Editing a minibinder against Bacillus subtilis guanylate kinase

The target was guanylate kinase from Bacillus subtilis: MKERGLLIVLSGPSGVGKGTVRQAIFSQEDTKFEYSISVTTRSPREGEVNGVDYFFKTRDEFEQMIADNKLLEWAEYVGNYYGTPVDYVEQTLQDGKDVFLEIEVQGALQVRNAFPEGLFIFLAPPSLSELKNRIVTRGTETDALIENRMKAAKAEIEMMDAYDYVVENDNVETACDKIKAIVLAEHLKRERVAPRYKKMLEVE

The starting design was a 71-residue minibinder: MREVSPELREKFQEYADFFLERFEKTGLLTDLVMYLYFYYAKQGGLSYEAEEAGFTEEDDPDDIYRYFRYR

All structures and outcomes here are computed predictions, and none has been tested by experiment.

The D62→E + Y65→W variant was predicted to bind far more strongly than the starting design, which had no reliable placement on the target. Both positions lie in the binder's fourth helix. E62 rested against target Y77, N80 and Y82 and hydrogen-bonded to the last two, while W65 lay against target A75, Y77 and Y82. Glutamate reaches farther than aspartate, and tryptophan offers a broad face to a tyrosine-rich patch, so either could have helped. This variant became the working design.

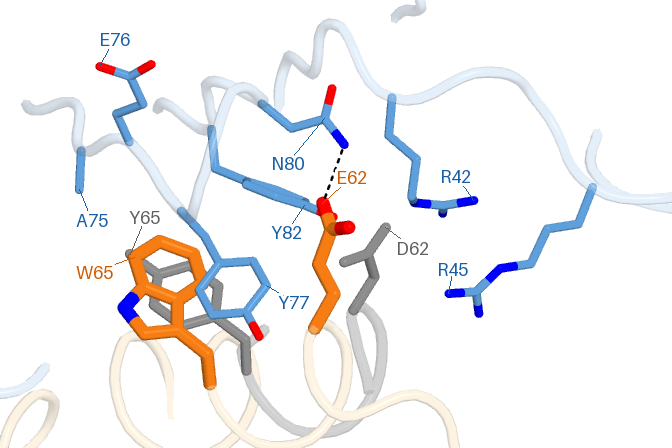
D62→E + Y65→W, with old side chains in gray, new ones in orange and target residues, including A75, Y77, N80 and Y82, in blue. In every panel, a dashed line is a polar contact in that particular model; the description keeps to bonds found in a majority of the models.

Under G45→S, the predicted affinity stayed about where it was. Neither residue made a lasting contact with the target from this binder loop. Hydrogen bonds appeared elsewhere, from binder R22 to the backbone of target E76 and from the backbone of binder G27 and L29 to target Q106, but brought no clear benefit. The working design kept G45.

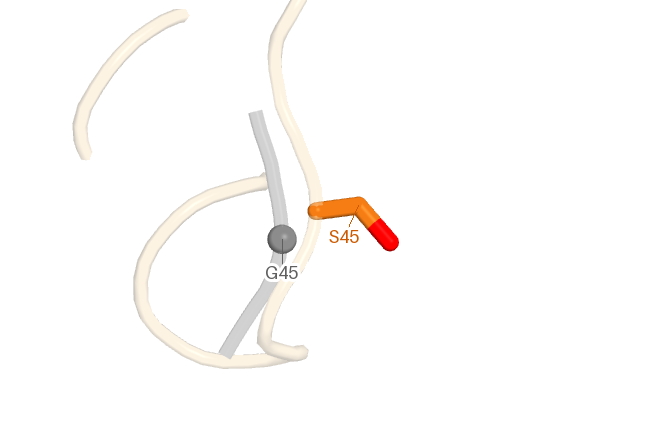
G45→S, with no target residue near enough to be drawn.

With E49→R engineered into the binder, the target was expected to find it a far looser partner. E49, in the binder's third helix, had formed a salt bridge with target R149, and after the edit the binder could no longer be placed with confidence. Swapping an attractive charge for a repulsive one was the likely cause. The edit was dropped.

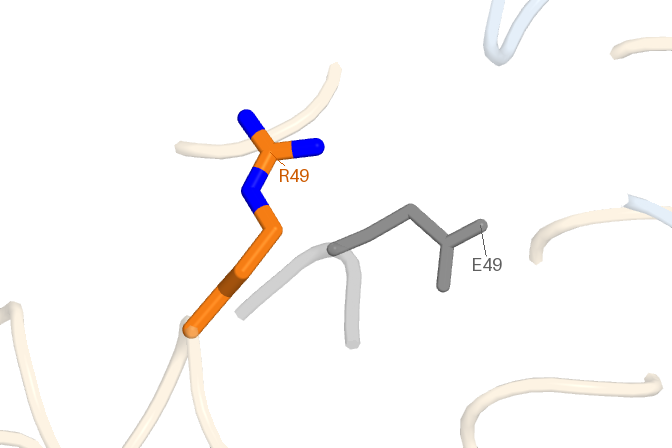
E49→R, with the earlier binder overlaid on the new pose and no target residue near enough to be drawn.

There was reason to expect that Y70→E made binding much weaker. Y70, in the binder's fourth helix, had hydrogen-bonded to target E73 and nestled against E73, Y82 and I103. The glutamate found a hydrogen bond to target S38, but gave up the ring's packing and put a negative charge beside E73, both plausible costs. Binder R69 also lost its bond to the backbone of target W74. Y70 stayed.

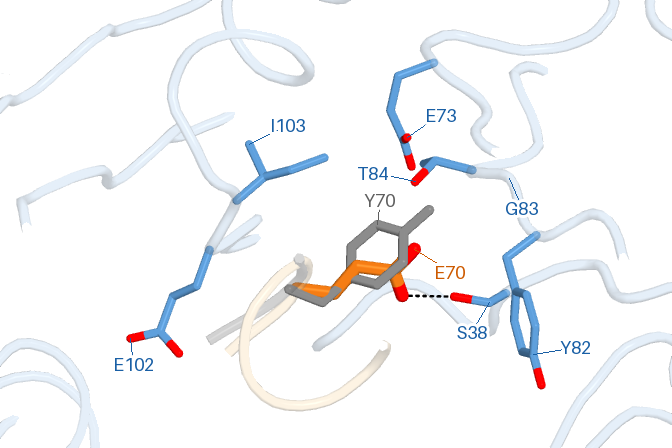
Y70→E among target S38, E73, Y82 and I103.

The Y40→D variant was predicted to bind more strongly. In the binder's second helix, Y40 had touched and hydrogen-bonded to target E141. Aspartate instead formed a salt bridge with target R149, which may have outweighed the like charge of nearby E141. Contacts shifted elsewhere too: binder R22 gained hydrogen bonds to the backbone of target E76 and Y77, and the binder's G27 backbone gained one to target Q106, while binder F23, L28 and M34 lost packing. The benefit therefore need not have been purely local. D40 joined the working design.

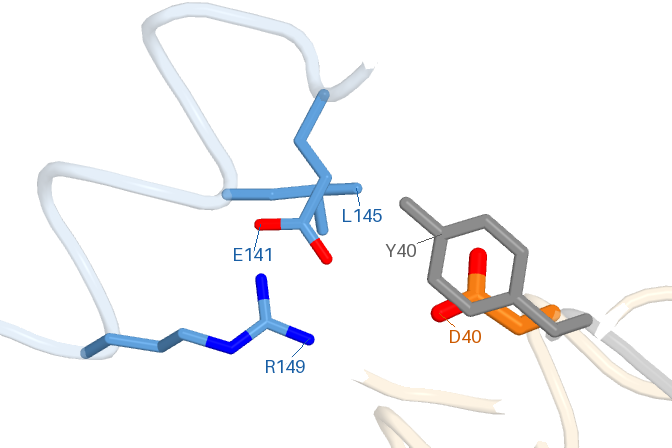
Y40→D beside target E141, L145 and R149.

Under E51→Q + R69→Y, the modelled affinity fell sharply, and the binder's placement became uncertain. E51, in its third helix, had formed a salt bridge with target R138. R69, in its fourth, had paired with target E73 and E104, hydrogen-bonded to the backbone of W74 and leaned on A75. Neutral replacements could make none of these salt bridges, which probably explained the loss, though the share due to each edit was unknown. Neither was kept.

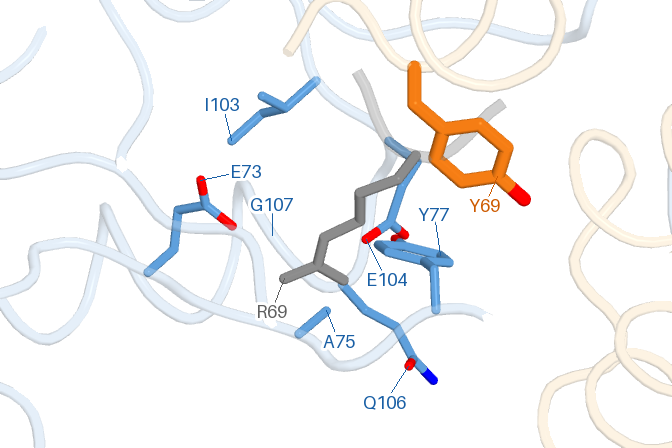
R69→Y, one of the paired edits, near target E73, A75 and E104.

With E62→D built in, the target was expected to find the binder a much looser partner. E62 had hydrogen-bonded to target N80 and Y82 and lain against Y77 and Y82, whereas the aspartate version had no dependable pose. The charge was unchanged and the side chain only one methylene shorter, so reach appeared to matter. This reversal showed that the working design depended on E62 even with W65 present, and the glutamate stayed.

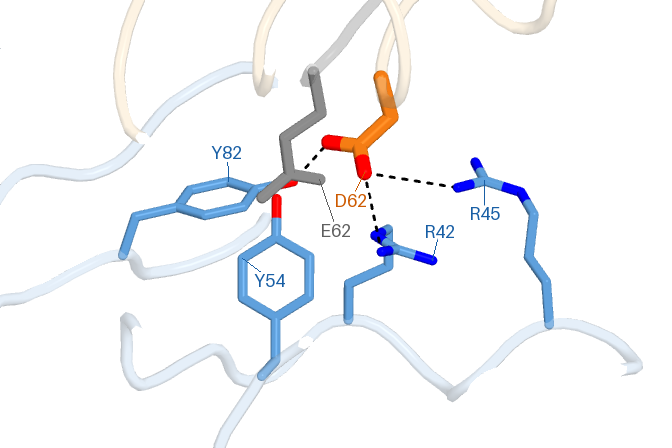
E62→D, with the earlier binder overlaid on the new pose, near target R42, R45, Y54 and Y82.

There was reason to expect that L29→Y made binding weaker. L29, in the binder's second helix, had fitted against target Q106 and A152, with its backbone hydrogen-bonded to Q106. Tyrosine kept A152, reached target E156 and hydrogen-bonded to target S14, but let go of Q106. Binder R22 and Y70 also lost bonds to the backbone of target Y77 and Y82, respectively. The larger ring may have nudged the binder out of its seating. The working design retained leucine.

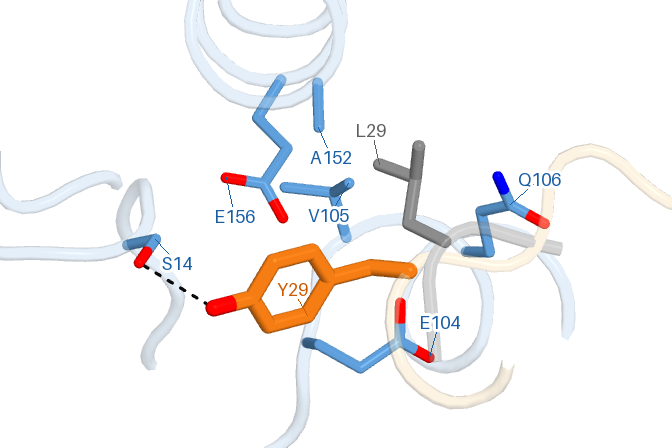
L29→Y among target S14, Q106, A152 and E156.

The R71→N variant was predicted to bind about as strongly as the working design. The binder's C-terminal arginine had formed a salt bridge with target E156 and contacted G12, S14 and I103, but also lay against the positively charged target K18. Asparagine kept only a backbone hydrogen bond to K18. Relief of that repulsion, or new contacts such as binder F68 against target S14, may have offset the losses. The edit was not carried forward.

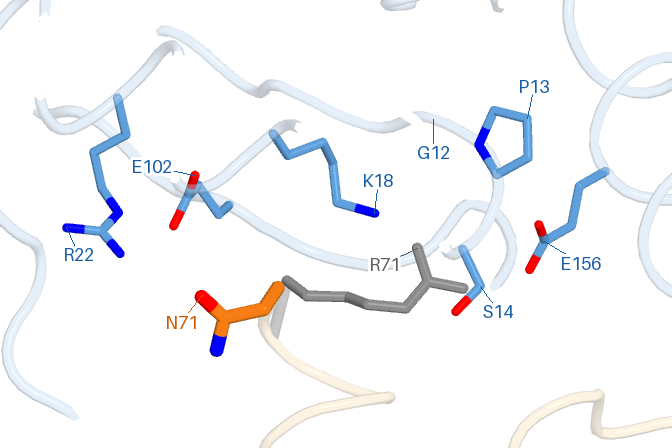
R71→N near target G12, S14, K18 and E156.

Under W65→F + R71→H, the computed affinity hardly moved. F65 preserved the tryptophan's contacts with target A75, E76 and Y77 but no longer reached Y82. H71 lost the salt bridge to target E156, kept the backbone bond to K18 and settled against G19 and E102. A smaller aromatic ring thus seemed adequate at binder position 65, although the two edits could have had opposing effects. The working design was unchanged.

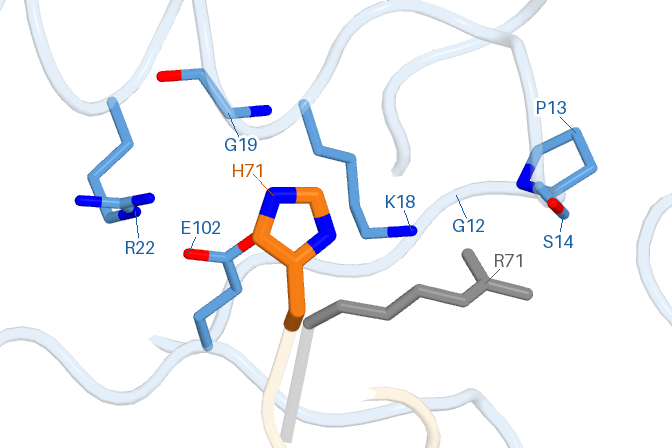
R71→H, one of the paired edits, near target K18, G19 and E102.

With F18→L + W65→L engineered in, the binder was expected to be a far looser partner for the target. F18, in the binder's first helix, had only grazed target Y77 and V78, while W65 had covered A75, E76, Y77 and Y82. With both leucines, no convincing pose emerged. Losing the aromatic face at position 65 was the likelier cause, but F18 might also have supported the binder's own fold. Both edits were discarded.

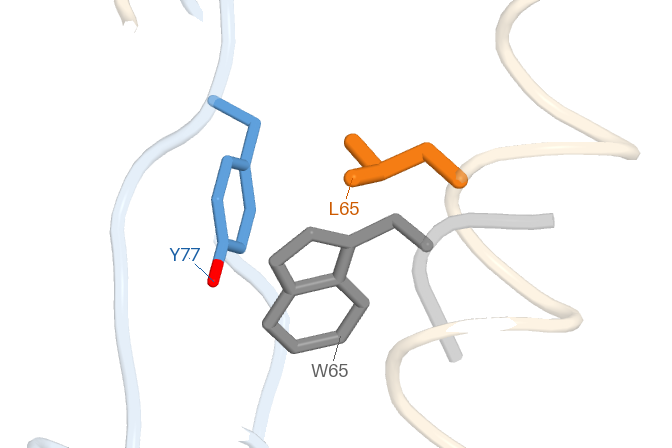
W65→L near target Y77, with the earlier binder overlaid on the new pose.

There was reason to expect that R66→E + R71→H made binding far weaker. R66, in the binder's fourth helix, had hydrogen-bonded to target S38 and Y54 and rested on Y54 and Y82. The variant adopted a different pose, in which E66 bonded to both tyrosines and formed a salt bridge with target R42, while H71 made backbone bonds to target V16, G17 and K18. These favorable-looking contacts did not explain the result. Since H71 had been tolerated alongside F65, suspicion fell on E66 or on the combination. Neither edit was kept.

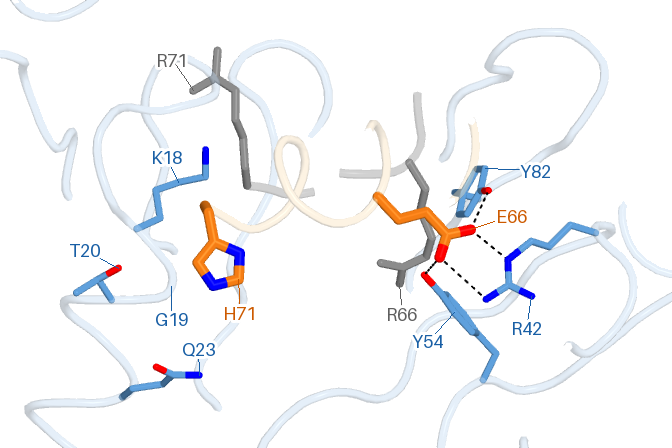
R66→E + R71→H with target K18, G19, R42, Y54 and Y82.

The R66→Y variant was predicted to bind slightly more strongly. Tyrosine kept a hydrogen bond to target S38, lost the one to Y54, and lay against S38, Y54 and Y82. A ring with a hydroxyl plausibly suited this mix of serine and tyrosines a little better than a flexible, charged chain. Binder R71 also shifted, leaving target G12 and S14 and trading the like charge of K18 for that of target R22. Y66 entered the working design.

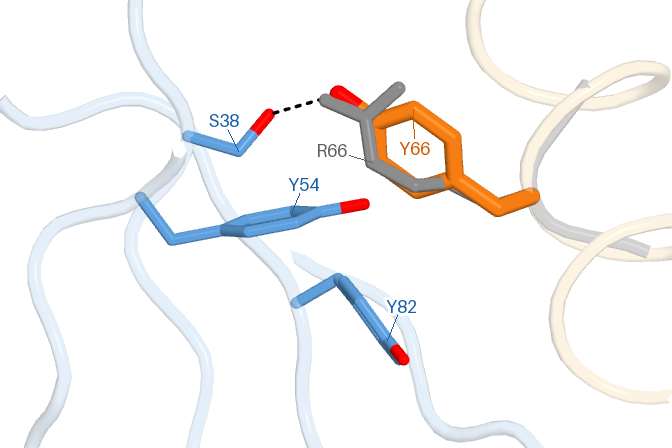
R66→Y beside target S38, Y54 and Y82.

Under V33→D, the predicted affinity moved slightly downward. V33, in the binder's second helix, had made no persistent contact with the target, and aspartate only brushed target S14. Elsewhere, binder T30 gained contact with target E104, and binder Y39 with target T140. The contacts gave no clear reason for the decline, though aspartate is generally a poor helix former. V33 stayed.

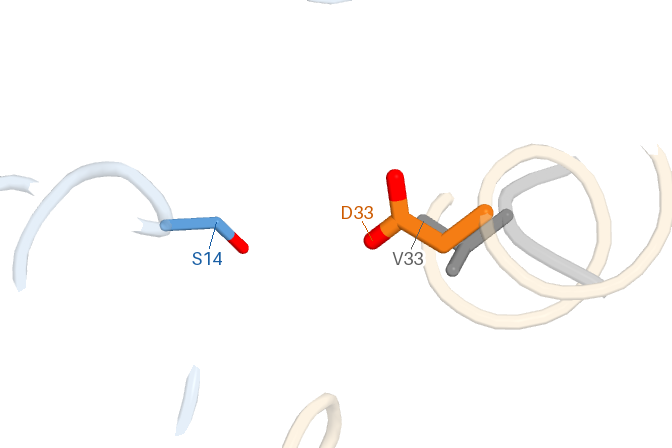
V33→D near target S14.

The best design overall carried Y40→D + D62→E + Y65→W + R66→Y. It had a confidently modelled interface and was predicted to bind far more strongly than the start. Its sequence was: MREVSPELREKFQEYADFFLERFEKTGLLTDLVMYLYFYDAKQGGLSYEAEEAGFTEEDDPEDIWYYFRYR

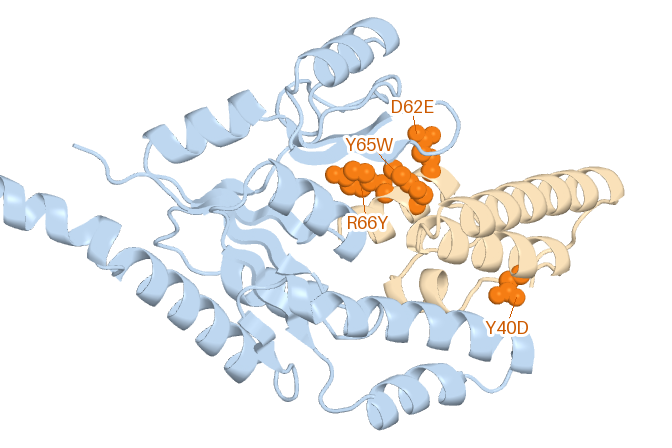
The whole final complex, with the target in pale blue, the binder in pale orange and the side chains that differ from the start as orange spheres.

The predictions favored a binder whose fourth helix sat on the target's tyrosines Y54, Y77 and Y82. Binder position 62 needed the reach of glutamate to bond with target N80 and Y82. Position 65 appeared to want an aromatic ring, and position 66 mildly preferred tyrosine to arginine. Position 70 favored tyrosine against target E73, Y82 and I103, next to binder R69, which paired with target E73 and E104.

On the target's basic side, the predictions favored acids: binder E49 facing target R149 and probably E51 facing R138, although E51 and R69 were only changed together. Aspartate also beat tyrosine at binder position 40, though its salt bridge to R149 was not evident in the final model. Leucine suited position 29, against target Q106 and A152, while positions 45 and 71 tolerated the replacements tried. The changes to avoid were shortening E62, reversing the charge of E49, neutralizing E51 and R69 together, replacing both F18 and W65 with leucine, enlarging L29 to tyrosine, and placing an acid at position 70, probably at 66 and, less seriously, at 33.